Editing a nanobody against the tellurite resistance protein TerB

The target was TerB from Cytophagales, possibly a single domain of it: MDSTTKKALLLLKSLIFHYHGLDEEEREMLEKTADSIQAKDEMEWANNFIAEDYLSAFKRSRQFLSKVFIRMNESDRVKYLMEVWEETHKKGYVTEMETTAILTLSKDWQVEKKFLERVKD

The starting nanobody was: QVQLVETGGGLVQPGGSLRLSCAASGFSFIDLGTGWARQVPGKGLEWVSYISLRGKTYYQDSVKGRFTISRDNAKSTVYLQMNSLKPEDTAVYYCATRYIDTDDVTLRLSWGQGTQVTVSS

Folding the sequences together gives this model.
């Protein structure tokens, strides 16, 4: 897995989890993800990317993520969206900002209908 | 487009019980969770209870132990069982559902029209 793809995977999770303020469970999940794909440097990059300007972070992240994820096959794009969806909704409450962000990414990556099919399952 | 109809309100003496129902109908949506809020006379709207997509339940402290929220997916209905009712529970009770409109892939909120609960001697 190349470094740009590692950056995108970690940025995706960091961005979505950021809406709660990164709690201990989410931080541990990010660290585990980074370790599993040997991406400690990419995790630091993703943290700095968001922290550079919190107000623009979502807009800047959408541009970066779209550039990387659109090159992936459709099933992988849907898979990574489902990963952040499941983590967000396992907490047992609707998080309006995170849900809206994930739906926006599904449109950016041109998988919104396939994503919703998986959400219904 | 989700439509919600509340039933089960009425007049009850202190210490009594009521069961509110919130029946959902509509097309092209994914239900993300349903809650109850109440409008107390002379005060703003306050949340009461919520049940998530995954069945996790939440309660305002003032009703915890007295109220129980539940869901019957076969009937597309959410219930609020209210026991040990007090005069301060007097309010118009509204149910609300967050959902994804699958036609435009947008997060939406739908409210019922409300049902009056009056707890008085």
């Amino acid at each position: 897995m190349d470094s740009t793809t590692k950056k995108a995977l970690l940025l995706l999770k960091s961005l979505i989890f950021h809406y709660h303020g990164l709690d201990e469970e989410e931080r541990e999940m990010l660290e585990k993800t980074a370790d599993s794909i040997q991406a400690k440097d990419e995790m630091e990059w993703a943290n700095n990317f968001i922290a550079e300007d919190y107000l623009s972070a979502f807009k800047r992240s959408r541009q970066f993520l779209s550039k990387v994820f659109i090159r992936m096959n459709e099933s992988d794009r849907v898979k990574y969206l489902m990963e952040v969806w499941e983590e967000t909704h396992k907490k047992g409450y609707v998080t309006e900002m995170e849900t809206t962000a994930i739906l926006t990414l599904s449109k950016d990556w041109q998988v919104e209908k396939k994503f919703l099919e998986r959400v219904k399952d | 487009q989700v439509q919600l109809v509340e039933t089960g309100g009425g007049l009850v003496q202190p210490g009594g019980s009521l069961r509110l129902s919130c029946a959902a109908s509509g097309f092209s949506f994914i239900d993300l969770g349903t809650g109850w809020a109440r409008q107390v006379p002379g005060k703003g709207l306050e949340w009461v209870s919520y049940i998530s997509l995954r069945g996790k339940t939440y309660y305002q402290d003032s009703v915890k132990g007295r109220f129980t929220i539940s869901r019957d997916n076969a009937k597309s209905t959410v219930y609020l069982q209210m026991n040990s009712l007090k005069p301060e529970d007097t309010a118009v009770y509204y149910c609300a559902t967050r959902y994804i409109d699958t036609d435009d892939v947008t997060l939406r909120l739908s409210w019922g029209q409300g049902t009056q609960v009056t707890v008085s001697s």

The site spanned the target's K90 to V94 loop and helical residues including W85, E96, L103, K107 and L116. Numbering runs sequentially along each chain, without an antibody scheme. All structures and binding effects here were computed, and none was measured. Each candidate was compared with the parent sequence, the best design up to that point.

The first candidate was Y50->Q/R98->G. In CDR2, Y50 lay against target Y93, while R98 in CDR3 touched target V94 and formed a salt bridge with E96. Predicted affinity fell sharply, and no reliable pose emerged. Losing the aromatic ring, the salt bridge or both could have been responsible.

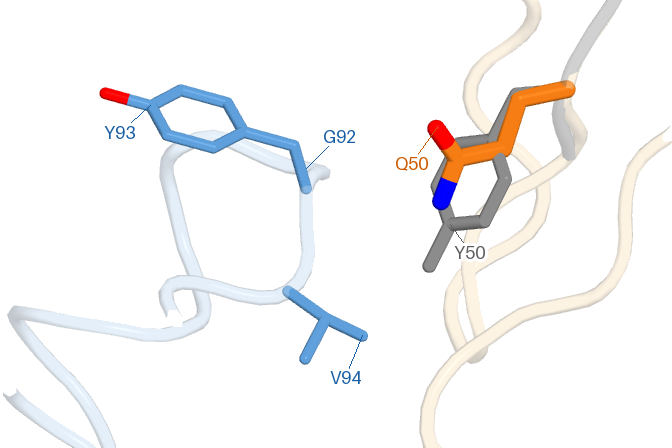
Y50->Q is overlaid on the parent's pose near target G92, Y93 and V94, with the old side chain gray, the new one orange and target residues blue. Only one of the repeated predictions is pictured each time, with dashes for its possible hydrogen bonds; a bond that most other predictions lack is treated as absent in the text.

K56->S/T102->S shortened two side chains: K56 in CDR2 rested on target G92, and T102 in CDR3 on target L116. Following these edits, the complex showed severely impaired predicted binding and had no dependable pose. Serine probably offered too little nonpolar surface at one or both positions.

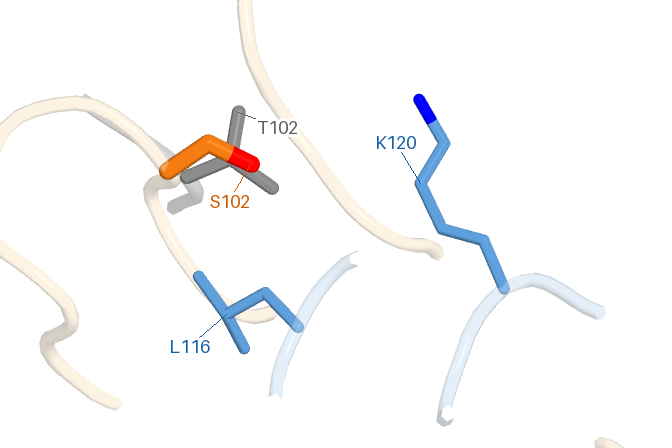
T102->S is shown with target L116 and K120.

R54->A/V105->Y came next. R54 in CDR2 formed a salt bridge with target E86. V105 in CDR3 nestled among target L103, K107, E112 and L116, its backbone hydrogen-bonded to K107. The computed verdict was strongly unfavorable, and the binder could not be placed with confidence. Both the lost charge pair and crowding by tyrosine were plausible causes.

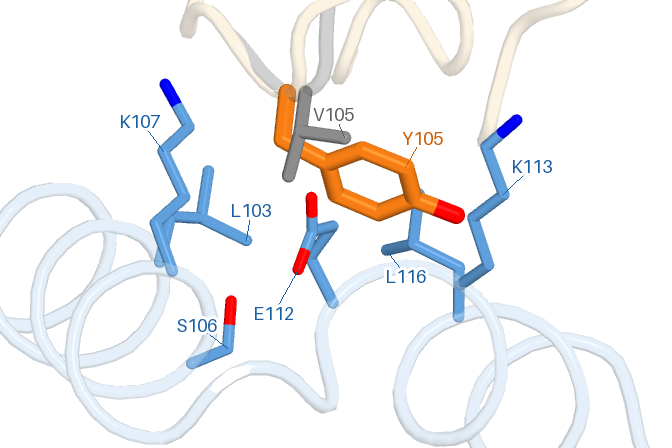
V105->Y is overlaid on the parent's pose among target L103, K107, E112 and L116.

V105->D changed only the valine in that pocket. Predicted binding was greatly diminished, with no trustworthy pose. Aspartate would have put a negative charge beside the target's leucines and E112, a cost that nearby K107 apparently could not offset.

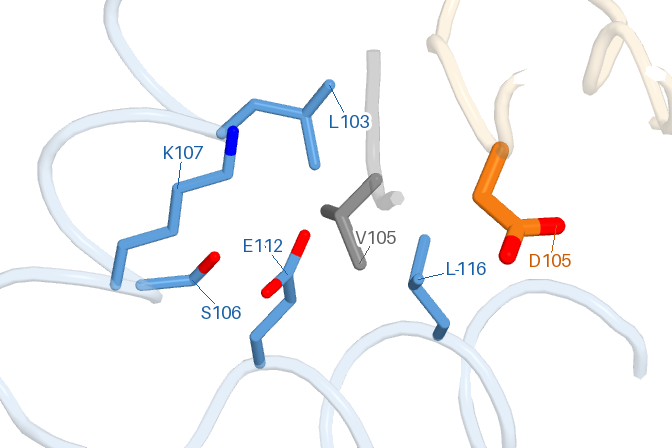
V105->D is shown with target L103, K107, E112 and L116.

K56->I replaced the lysine resting on target G92. Modelled binding improved, and this candidate became the parent sequence. Isoleucine kept the G92 contact. A compact nonpolar group may have covered the exposed glycine better, while removing a positive charge near target K90 and K91.

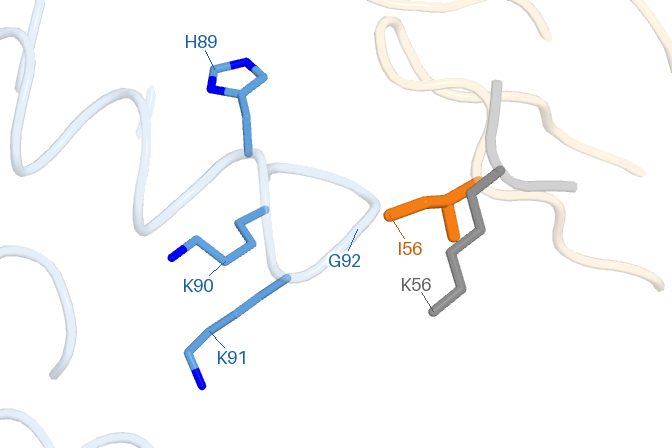
K56->I is shown with target K90, K91 and G92.

I56->S/V105->L altered both the new contact with target G92 and the valine between target L103 and L116. The pair was a large predicted loss for binding and gave no credible pose. Serine removed nonpolar surface and leucine added bulk, but this candidate could not separate the two effects.

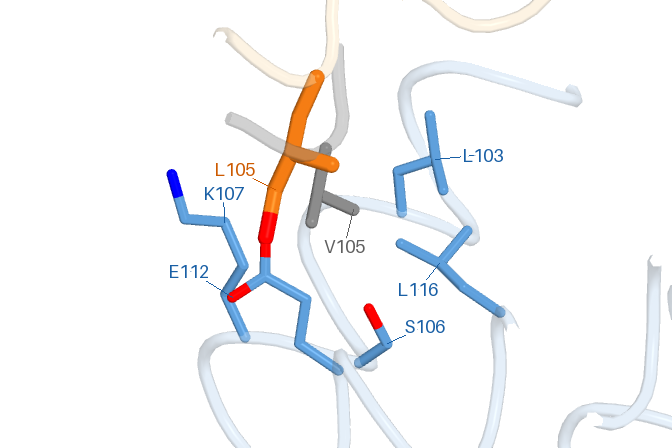
V105->L is shown with target L103, K107, E112 and L116.

R98->I removed the arginine whose contact in this parent was the salt bridge with target E96. Predicted affinity rose, and the edit was carried forward. I98 settled against target V94, while binder I30 lost touch with target K120. An exposed salt bridge competes with water, so a snug hydrophobic contact may have been worth more.

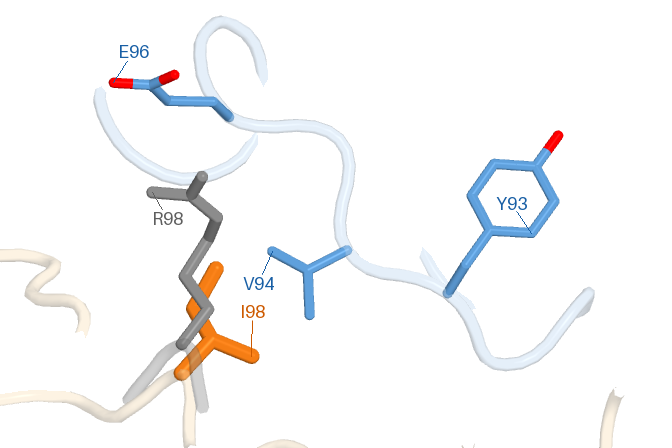
R98->I is shown with target Y93, V94 and E96.

V105->L was then tried alone, again replacing the valine enclosed by target L103, K107, E112 and L116. The complex showed much weaker predicted binding, and its pose was uncertain. Even a slightly larger hydrophobe was not tolerated. Together with the aspartate and tyrosine candidates, this suggested a pocket that needed valine's size and branching as well as its nonpolar character.

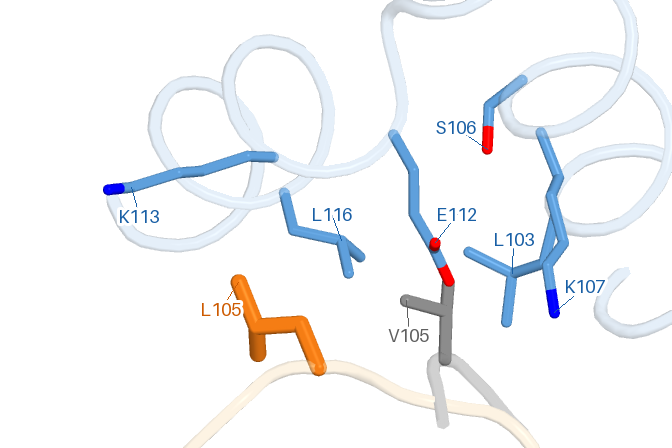
V105->L is shown in the pocket lined by target L103, K107, E112 and L116.

Y58->H changed a CDR2 tyrosine that lay against target Y93 and hydrogen-bonded to the backbone of target K91. The computed effect on binding was about neutral, so the parent sequence stayed. Histidine kept the packing but hydrogen-bonded to Y93 instead of K91, apparently an even exchange.

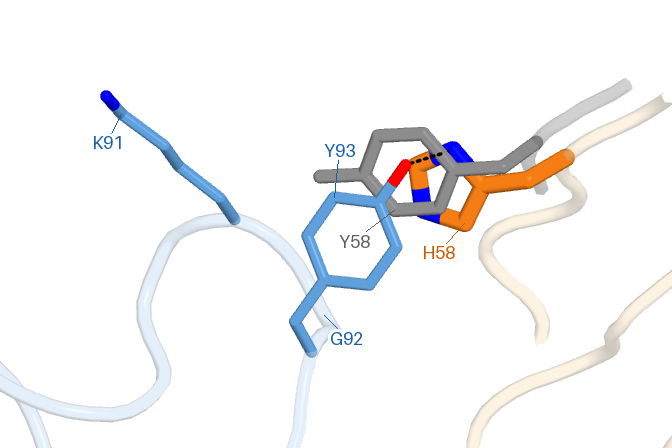
Y58->H is shown with target K91, G92 and Y93.

Y58->H/L109->E combined the same edit beside target K91 and Y93 with one at L109, a CDR3 residue with no stable target contact. Predicted binding was heavily diminished, and no convincing pose was found. Since Y58->H alone had been neutral, suspicion fell on L109->E. The leucine may have supported the shape of CDR3, though the contacts did not reveal this.

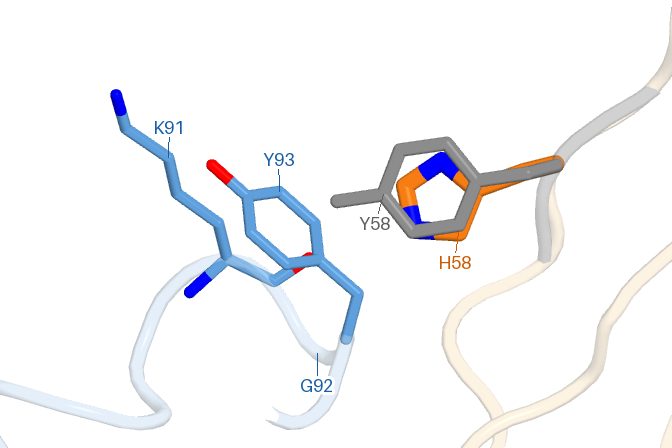
Y58->H is overlaid on the parent's pose beside target K91, G92 and Y93.

Y58->M/D104->V replaced the tyrosine bridging target K91 and Y93, along with a CDR3 aspartate whose backbone hydrogen-bonded to target K107. Modelled binding held roughly steady, and neither edit was kept. M58 still leaned on Y93 without the K91 bond, and V104 only grazed K107. Binder R54 gained a hydrogen bond to the backbone of target H89, which may have compensated.

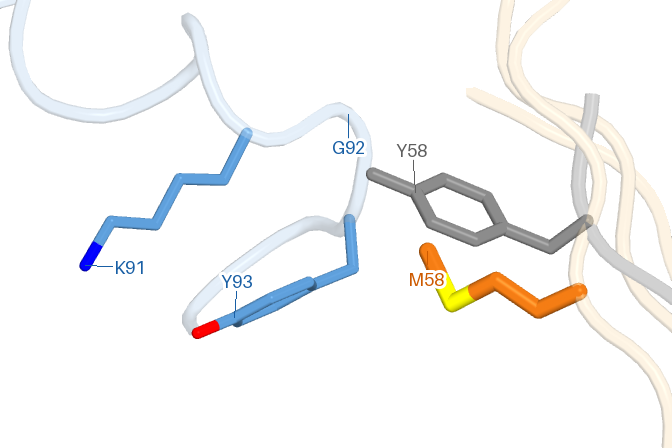
Y58->M is shown with target K91, G92 and Y93.

I30->V/I98->F changed I30 in CDR1, which touched target L116, and I98, which sat on target V94. This was a large predicted loss for binding. V30 met K120 instead of L116, and although F98 still reached V94, binder L32 no longer did. The shorter valine, the bulkier ring or both may have disturbed the hydrophobic fit.

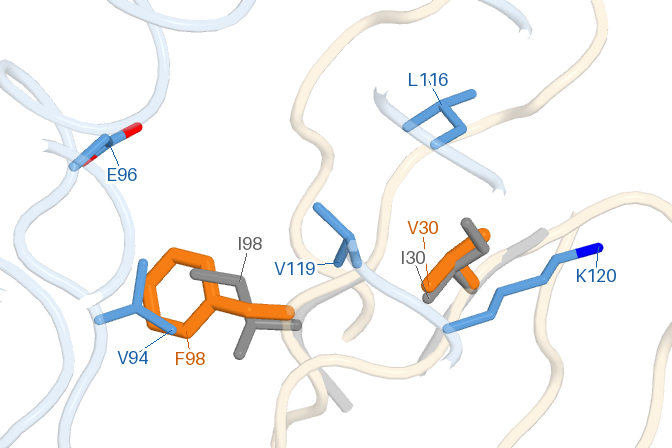
I30->V and I98->F are shown with target V94, E96, L116 and K120.

S52->W put a large ring in place of a small CDR2 residue next to target G92. Predicted affinity fell. Tryptophan spread across target G92, Y93 and V94, but binder L107 lost its contact with V94. The broader footprint seemed to come at the expense of existing packing.

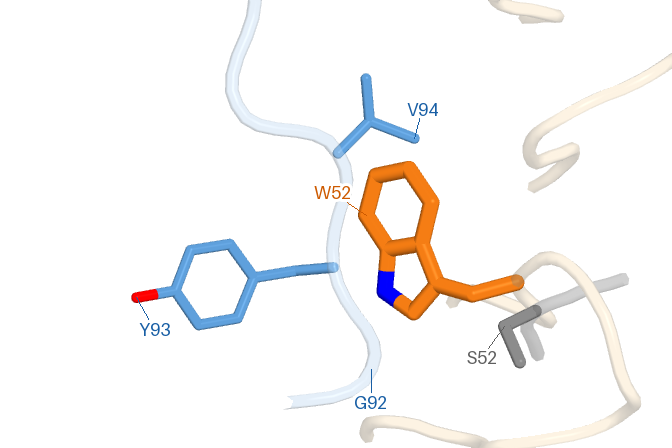
S52->W is shown with target G92, Y93 and V94.

Y58->V/I98->L altered the tyrosine contacting target K91 and Y93 and the isoleucine on target V94. Following these edits, the complex showed impaired predicted binding. V58 made no lasting contact, probably being too short. L98 stayed on V94, but binder L107 lost that contact, while binder I30 regained target K120. Either edit could have caused the decline.

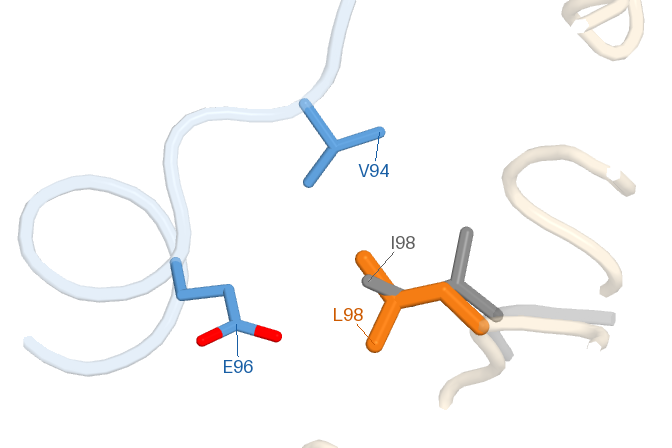
I98->L is shown with target V94 and E96.

D31->I/Y58->H changed a CDR1 aspartate with no stable target contact, together with the tyrosine beside target K91 and Y93. The computed verdict was favorable, and both edits entered the parent sequence. H58 lay against Y93 and now hydrogen-bonded to both Y93 and the K91 backbone, and binder I30 touched target K120 again. I31 itself made no consistent contact. Because Y58->H alone had been neutral, D31->I probably helped indirectly, alone or with the histidine, in a way the contacts left unclear.

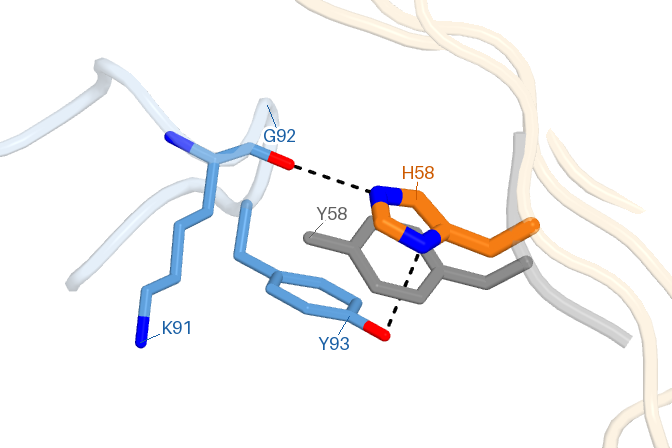
Y58->H is shown against target K91, G92 and Y93.

D104->P/L107->F changed two CDR3 residues. The D104 backbone hydrogen-bonded to target K107, and binder L107 lay across target V94, E96 and T99. Predicted binding was drastically diminished, leaving no reliable pose, and the parent sequence stood. Proline may have distorted the loop, or phenylalanine may have been too large for its place.

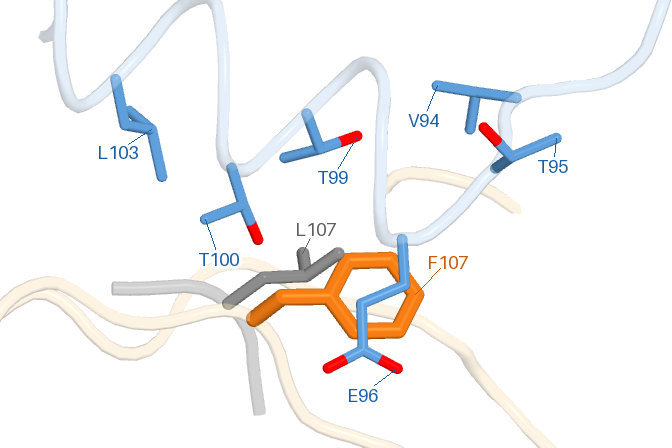
L107->F is shown with target V94, E96 and T99.

The best design overall carried D31->I/K56->I/Y58->H/R98->I. It had a confidently modelled interface and was predicted to bind far better than the starting nanobody.

Its sequence was: QVQLVETGGGLVQPGGSLRLSCAASGFSFIILGTGWARQVPGKGLEWVSYISLRGITHYQDSVKGRFTISRDNAKSTVYLQMNSLKPEDTAVYYCATIYIDTDDVTLRLSWGQGTQVTVSS

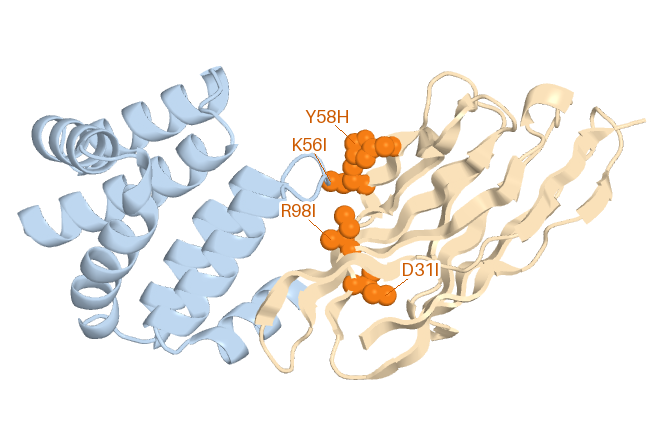
The whole final complex is shown with the target pale blue, the binder pale orange and the side chains that differ from the start as orange spheres.

For this target, the predictions favored closely fitted aliphatic side chains. Binder V105 filled the pocket formed by target L103, K107, E112 and L116, with binder I30, I100 and T102 also covering L116. Binder L32, I98 and L107 gathered around target V94, where isoleucine at binder position 98 was preferred to arginine. Along the target's K91 to Y93 stretch, the favored binder residues were a small one at 52, a nonpolar one at 56 and a hydrogen-bonding ring at 58, with histidine accompanied by I31. The salt bridge from binder R54 to target E86 and the backbone bonds from binder D104 and V105 to target K107 remained in the final model.

The predictions argued against added bulk or negative charge at binder position 105, tryptophan at 52 and probably glutamate at 109. Serine at 56 or 102, glycine at 98, proline at 104 and phenylalanine at 98 or 107 also warranted caution, although each was tried only alongside another edit.